# Designing a minibinder against SlyA

The target is SlyA, a transcriptional regulator from Oscillospiraceae, and the binder is a miniprotein of 79 residues.

Target sequence: MSSTCQSDHLGRLLGQCEHRMRMVMDRSLRQYGVTPVQCRALMYLHRQPEPVTQRQLEQYMAVKPSTINGIVGRLEEKGLLTRDACQQDARCRVLRLTEEGRRFRSDFIRIAQKTNRQMEQGFSPEELATLHRYLERVAQNLAAQMEETEL

Starting design: SLFSGLSVLQQFFFYSFVSMLLLDTMKEAGSELYEDVLRVFRGDDPGDDDDDRRRHRRALRIILRDFEIFYSFVTDDDD

Co-folded model of the target and the binder:
């Protein structure tokens, strides 16, 4: 191993792990039948009291009206939400999760648990505890470095 | 609840997942905020002037909002 990269080696490994975990999450969501954009929309809809307007979702997601209309249309097509006209304005749209859309939360939690078990595969309980302790130590070392350079 | 005792690996998963969702959606939108948010995730220092610092704080608030929504989504029951 080159001596010029010794200080960066741990950072590169952590970055590679983070990148691969993102790829696994994207694959898991696509196997479930949603894209990351759709997942973010569903998470927002679950968190807000109903009804949520399409404009509220558009503002949250910071996307163009044509883009949000496409996202909502695909979610509607998949049976995860319904879209209706607002009472006072037929051009306004309200969004409601369907039963299948509401089930997304429990399904997502199952996916997250499976992904976590995959990351932990092959480690003993002792090895996992040591790994957690070492990662906490790395975090502590970085926090101490920032404290030393405080203005 | 199932996420109440998140391990360090589960927290790493949580952080990585939220950052992916936020960045992917903002990039798709061509949002002016995408570059500001991306700079925060890369650990770039805020710029020297007040406008750069203001944009940096706004980006942090957006990121924290998404973490709050995601954390609530995985930990709280729906009403």
């Amino acid at each position: 191993m080159s001596s010029t990269c010794q200080s960066d080696h741990l950072g590169r490994l952590l970055g590679q792990c983070e990148h691969r975990m993102r790829m696994v999450m994207d694959r898991s969501l696509r196997q479930y039948g949603v894209t990351p954009v759709q997942c973010r929309a569903l998470m927002y809809l679950h968190r807000q009291p109903e009804p949520v307007t399409q404009r509220q979702l558009e503002q949250y997601m910071a996307v163009k009206p044509s883009t949000i209309n496409g996202i909502v249309g695909r979610l509607e097509e998949k049976g995860l939400l319904t879209r209706d006209a607002c009472q006072q304005d037929a051009r306004c749209r309200v969004l409601r999760l369907t039963e299948e859309g509401r089930r997304f939360r429990s399904d997502f939690i199952r996916i997250a648990q499976k992904t976590n078990r995959q990351m932990e595969q092959g480690f003993s309980p002792e090895e996992l505890a040591t790994l957690h302790r070492y990662l906490e130590r790395v975090a502590q070392n970085l926090a101490a470095q920032m404290e030393e350079t405080e203005l | 609840s199932l996420f109440s005792g998140l391990s360090v690996l589960q927290q790493f998963f949580f952080y990585s997942f939220v950052s992916m969702l936020l960045l992917d959606t903002m990039k798709e939108a061509g949002s002016e905020l995408y570059e500001d948010v991306l700079r925060v995730f890369r650990g770039d220092d805020p710029g020297d002037d007040d406008d750069d610092r203001r944009r940096h704080r706004r980006a942090l608030r957006i990121i924290l909002r998404d973490f709050e929504i995601f954390y609530s989504f995985v930990t709280d029951d729906d009403d």

All structures and binding changes here are computed, and none has been checked by experiment.

The starting design meets SlyA with its first and third helices. On the first, Phe12, Phe13, Phe17 and Leu21 cover a largely nonpolar surface that includes the target's Met21, Met25 and Met43. On the third, Ile69, Phe70 and Phe73 gather around that same Met43, while Asp66 pairs with the target's Arg40. Each design below is compared with the reference, the best design up to that point.

1. On this prediction, E68R would make binding no different. Neither glutamate nor arginine at this third-helix position keeps a steady contact with SlyA, which probably explains why reversing the charge goes unnoticed. The reference keeps Glu68.

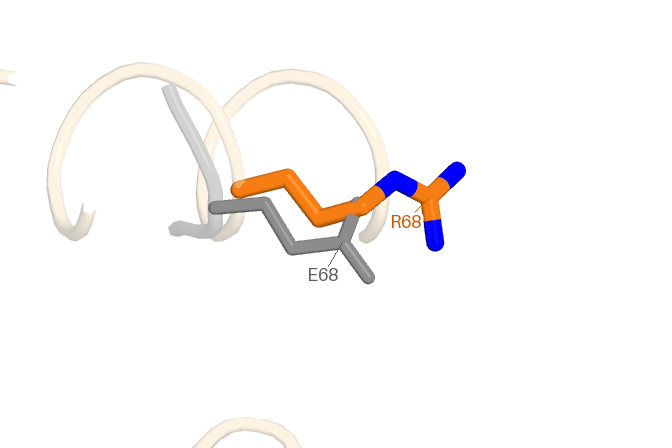
E68R, with no target residue near enough to draw; close-ups show the old side chain in gray, the new one in orange and target residues in blue. In every panel, a dashed line is a polar contact in that particular model; a bond that most other predictions lack is treated as absent in the text.

2. Predicted affinity for the Q10N+R65S+F70I variant stays about the same. Binder position 10 only grazes the target's Asn116 either way. Ser65 gives up arginine's hydrogen bond to the backbone of SlyA's Tyr60, but also removes a positive charge near its Arg40. Ile70 still meets the target's Met43 but falls short of Phe108. Losses and gains may cancel, and none of the swaps is kept.

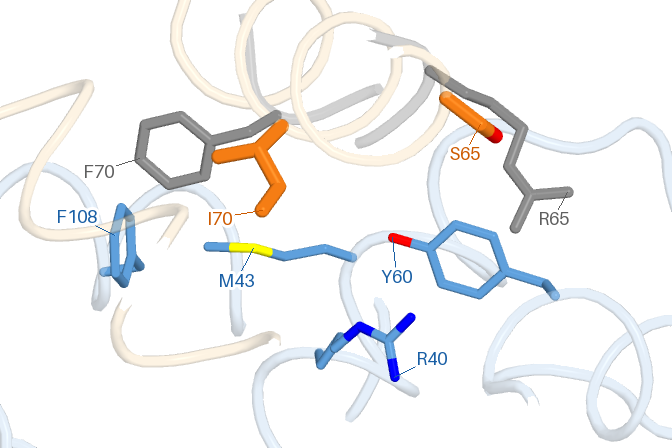
R65S and F70I beside the target's Arg40, Met43, Tyr60 and Phe108.

3. With V8T+L9N+S19A, the binder is expected to hold the target much as before. Val8 and Leu9, early in the first helix, lie against SlyA's His132 and Leu135. Their polar replacements trade some packing for hydrogen bonds, Thr8 to the backbone of the target's Glu136 and Asn9 to its His132. Position 19 just brushes the target's Glu18 in both designs. The exchange looks even, and the reference stands.

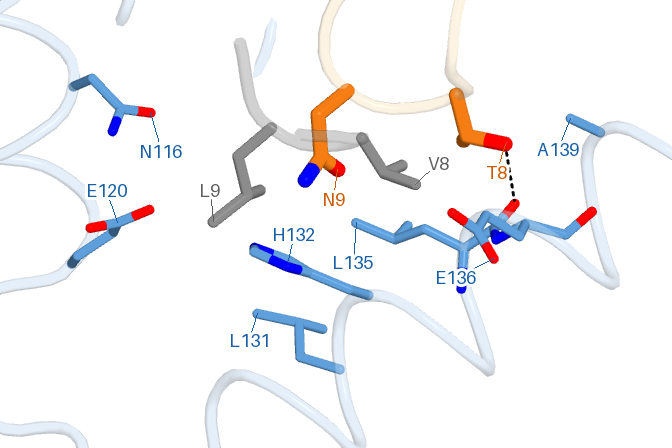
V8T and L9N near the target's Leu131, His132, Leu135 and Glu136.

4. Under D78T, the computed affinity hardly moves. The residue sits in the binder's acidic tail and has no lasting target contact as aspartate or threonine. Nearby Asp76 picks up a salt bridge to SlyA's Arg47 without evident benefit, and the swap is dropped.

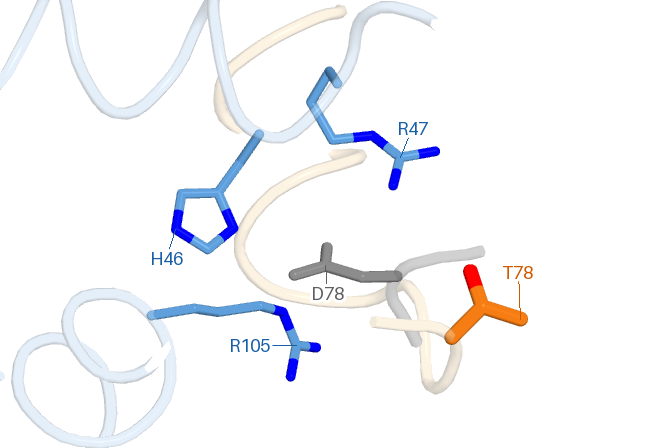
D78T with the target's His46, Arg47 and Arg105.

5. On this prediction, M20F would leave binding essentially unchanged. Met20, in the first helix, rests on the target's Arg22, and the larger ring also reaches its Asp26 and Pro36. Meanwhile the binder's Ser16 loses a hydrogen bond to the backbone of SlyA's Glu18. The site appears to accept either hydrophobic side chain, and Met20 stays.

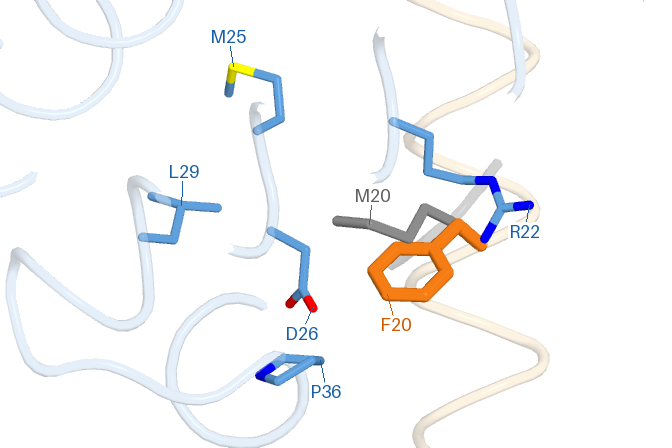
M20F among the target's Arg22, Met25, Asp26, Leu29 and Pro36.

6. Predicted affinity for the S16T variant goes up. Ser16, midway along the first helix, hydrogen-bonds to the target's Glu18. Threonine lacks those bonds in this model but packs against SlyA's Glu18, Met21 and Arg22, and the binder's Met20 now reaches the target's Met25. The added methyl group plausibly fills space that serine leaves open. This design becomes the reference.

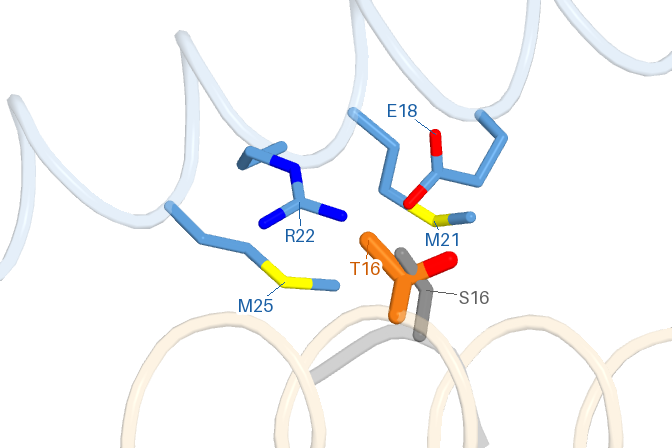
S16T against the target's Glu18, Met21, Arg22 and Met25.

7. With F73R, the binder is predicted to bind far less avidly. Phe73, late in the third helix, nestles among SlyA's Met43, His46, Arg47, Phe104, Arg105 and Phe108. Arginine loses touch with both target phenylalanines and brings a positive charge close to the target's Arg105. Lost aromatic packing and charge repulsion probably both contribute, and Phe73 is retained.

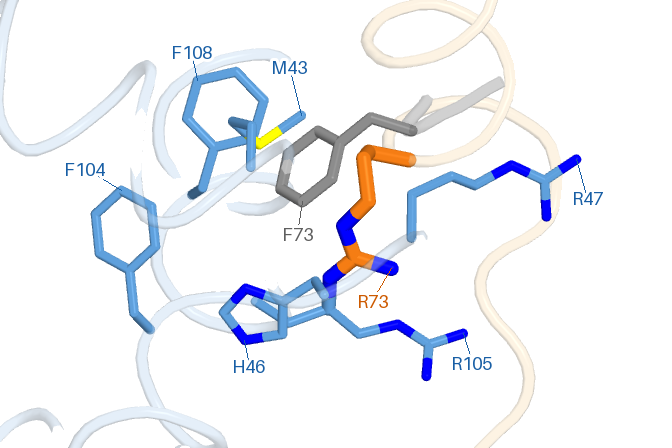
F73R with the target's Met43, His46, Arg47, Phe104, Arg105 and Phe108.

8. Under M20E, the modelled affinity falls steeply. In the reference, Met20 spans the target's Arg22, Met25 and Asp26. Glutamate keeps only Arg22 and forms no salt bridge with it. Since phenylalanine was tolerated here, the likely problem is a carboxylate on a patch that favors nonpolar cover and already has an acid at its edge. The swap is discarded.

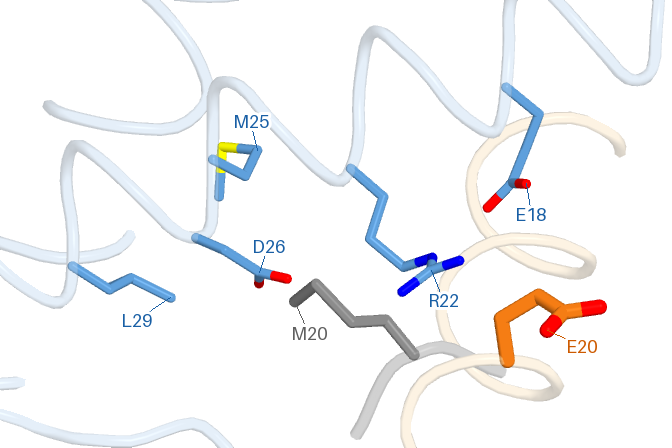
M20E near the target's Glu18, Arg22, Met25, Asp26 and Leu29.

9. On this prediction, G30N would make binding stronger. Gly30, in the loop after the first helix, has no steady hold on SlyA, whereas asparagine hydrogen-bonds to the backbone of the target's Ala62. Exposed loop backbone suits an amide side chain, and this bond may account for the gain. Asn30 joins Thr16 in the reference.

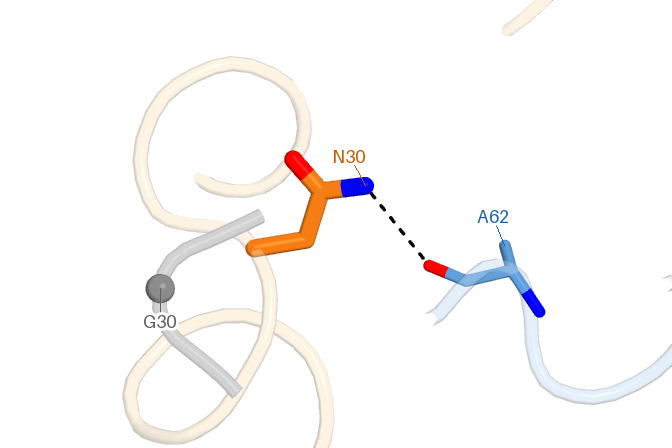
G30N beside the target's Ala62.

10. Predicted affinity for the L21F+M26G+E28F variant rises. All of these swaps lie in the first helix. Phe21 keeps leucine's contacts with SlyA's Pro36, Cys39, Arg40 and Met43 and extends to its Phe108. Phe28 settles on the target's Val37, which glutamate only skimmed. Gly26 gives up methionine's contact with the target's Ala62, while the binder's Leu22 now meets SlyA's Arg40. This design alone cannot show which swap matters, and all are carried into the reference.

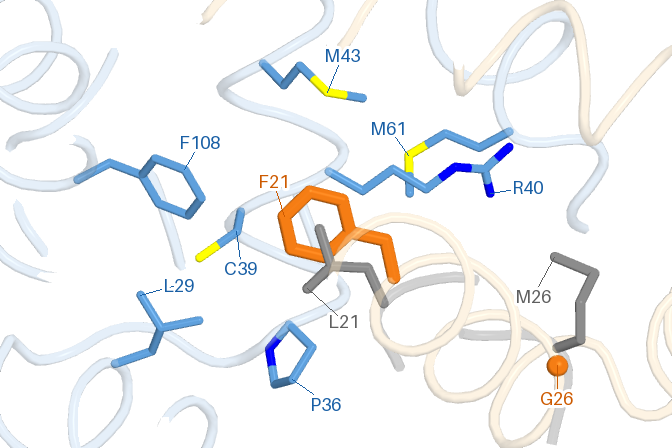
L21F and M26G with the target's Pro36, Cys39, Arg40, Met43, Met61 and Phe108.

11. With Y15F+F21L+F28E, the binder is expected to bind about as avidly as the reference. Phe15 loses tyrosine's glancing contacts with SlyA's Glu18 and Arg22. Leu21 fills the same site as phenylalanine, short of the target's Phe108, and Glu28 still lies on its Val37. Undoing both recent aromatic swaps costs nothing evident, which suggests neither is essential, although Y15F could mask a difference. The reference is unchanged.

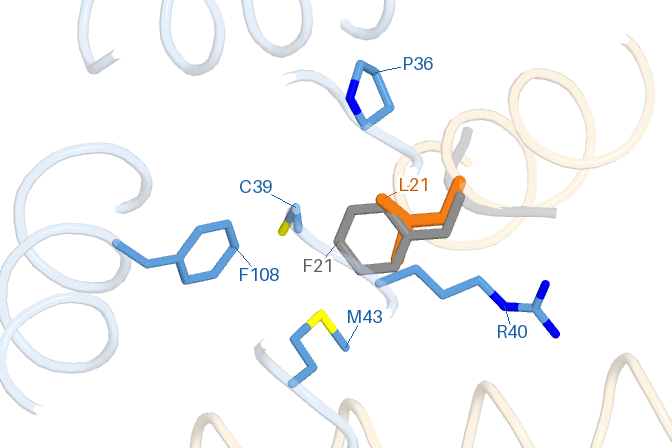
F21L among the target's Pro36, Cys39, Arg40, Met43 and Phe108.

12. Under G26M, the computed affinity moves downward. The restored methionine makes only faint contact with SlyA's Arg40, Met61 and Ala62. Elsewhere, the binder's Leu22 comes away from the target's Arg40, and Met20 from its Met25 and Pro36. This isolates one swap from design 10 and shows that glycine helps in this setting, perhaps by letting the helix seat more closely. Gly26 stays.

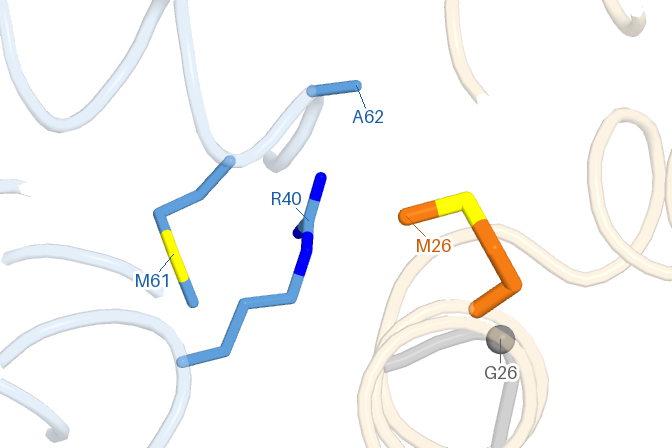
G26M near the target's Arg40, Met61 and Ala62.

13. On this prediction, L23I would make no real difference to binding. Leu23, in the first helix, has no regular contact with SlyA, and isoleucine merely brushes the target's Arg22. Trading one hydrophobic isomer for another at the margin seems to matter little, so Leu23 remains.

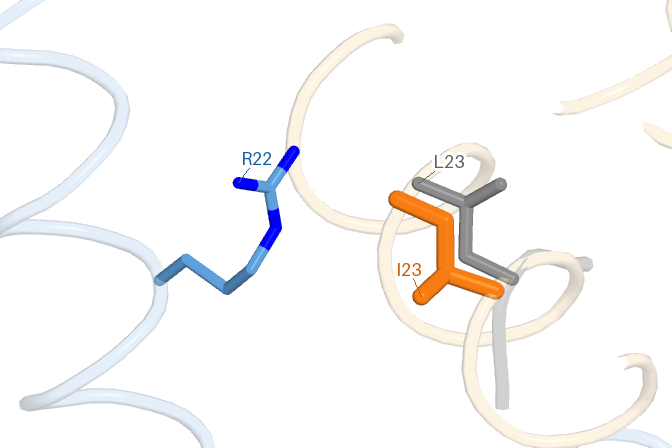
L23I beside the target's Arg22.

14. Predicted affinity for the D77E variant holds level. In the reference, this tail aspartate only skims the target's Arg47 and Arg105. Glutamate keeps the charge and adds length, yet still barely reaches Arg105. The swap is not taken up.

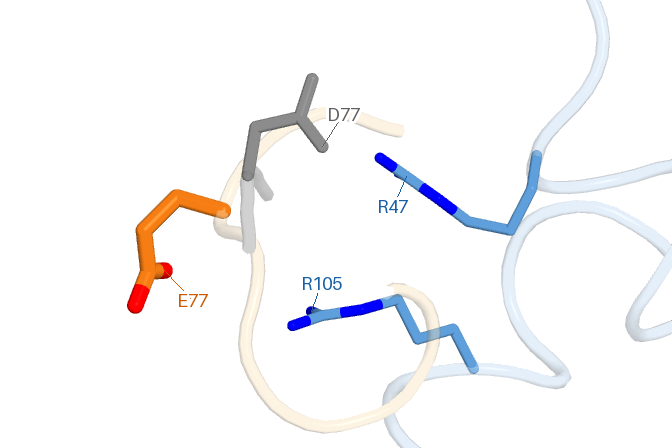
D77E with the target's Arg47 and Arg105.

15. With D66Y, the binder is predicted to grip the target much more weakly. Asp66, in the third helix, forms a salt bridge with SlyA's Arg40 and a hydrogen bond with its Tyr60. Tyrosine lies against both but makes neither bond. The binder's Tyr34 also loses its hydrogen bonds to the target's Arg40 and Met61 backbone. The small acid appears to anchor a polar network that a bulky ring disrupts, and the reference keeps it.

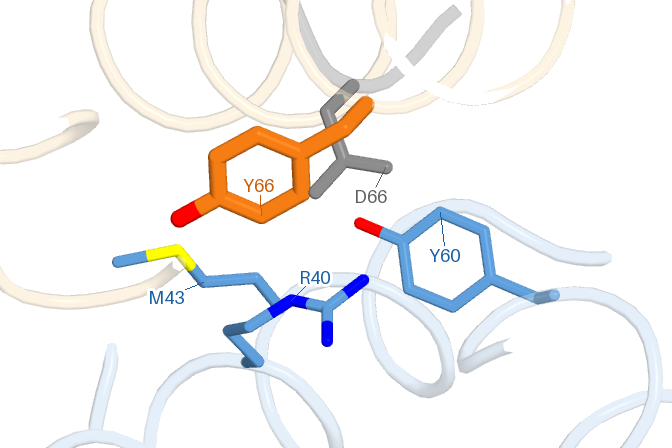
D66Y against the target's Arg40, Met43 and Tyr60.

16. Under F13W+R65P+I69V, the predicted affinity drops sharply, and the binder has no reliable modelled position on SlyA. In the reference, Phe13 packs among the target's Met21, Met25, Asn116 and Met119, Arg65 bonds to its Tyr60 backbone, and Ile69 touches its Met43, Tyr44, Arg47 and Tyr60. Tryptophan may be too large, proline may distort the third helix, and valine may leave a gap. There are no trustworthy new contacts to tell these causes apart, and the swaps are set aside.

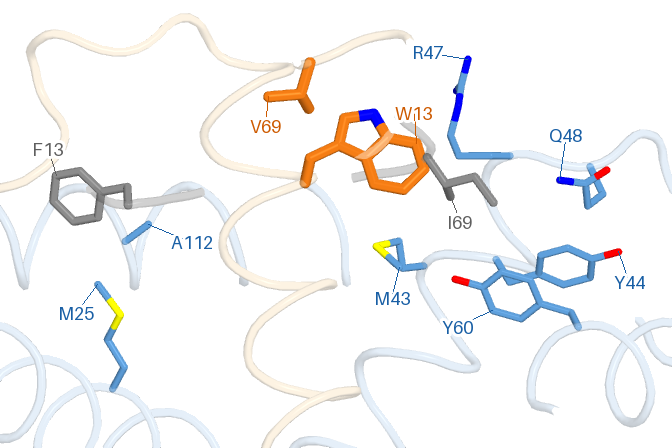
F13W and I69V laid onto the reference's pose, with the target's Met25, Met43, Tyr44, Tyr60 and Ala112.

The best design overall is design 10, carrying S16T+L21F+M26G+E28F+G30N. It is predicted to bind far better than the start, with a confidently modelled interface. In this model Thr16 does hydrogen-bond to SlyA's Glu18, while Asn30 has no steady contact, so the explanation for G30N remains tentative.

Final design: SLFSGLSVLQQFFFYTFVSMFLLDTGKFANSELYEDVLRVFRGDDPGDDDDDRRRHRRALRIILRDFEIFYSFVTDDDD

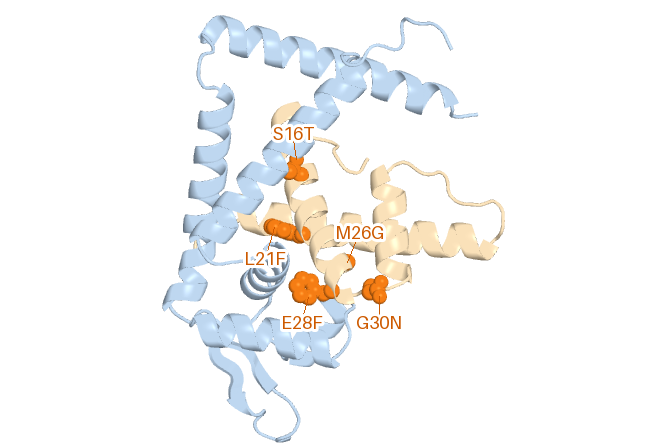
The final complex, with the target in pale blue, the binder in pale orange and side chains that differ from the start as orange spheres.

## What SlyA wants from a binder

The predictions favor a hydrophobic core over the target's Met21, Met25, Met43 and Phe108, supplied by binder Phe13, Phe17, Ile69, Phe70 and Phe73, with phenylalanine or leucine at 21. Binder position 20 suits methionine or phenylalanine, and 16 does better with threonine than serine. Near the target's Arg40, Tyr60 and Ala62, the models favor aspartate at binder position 66, glycine over methionine at 26, and asparagine over glycine at 30.

They disfavor arginine at 73, glutamate at 20, tyrosine at 66, and the combination F13W+R65P+I69V. The swaps tried at peripheral binder positions 23, 68, 77 and 78 leave predicted binding much as it was.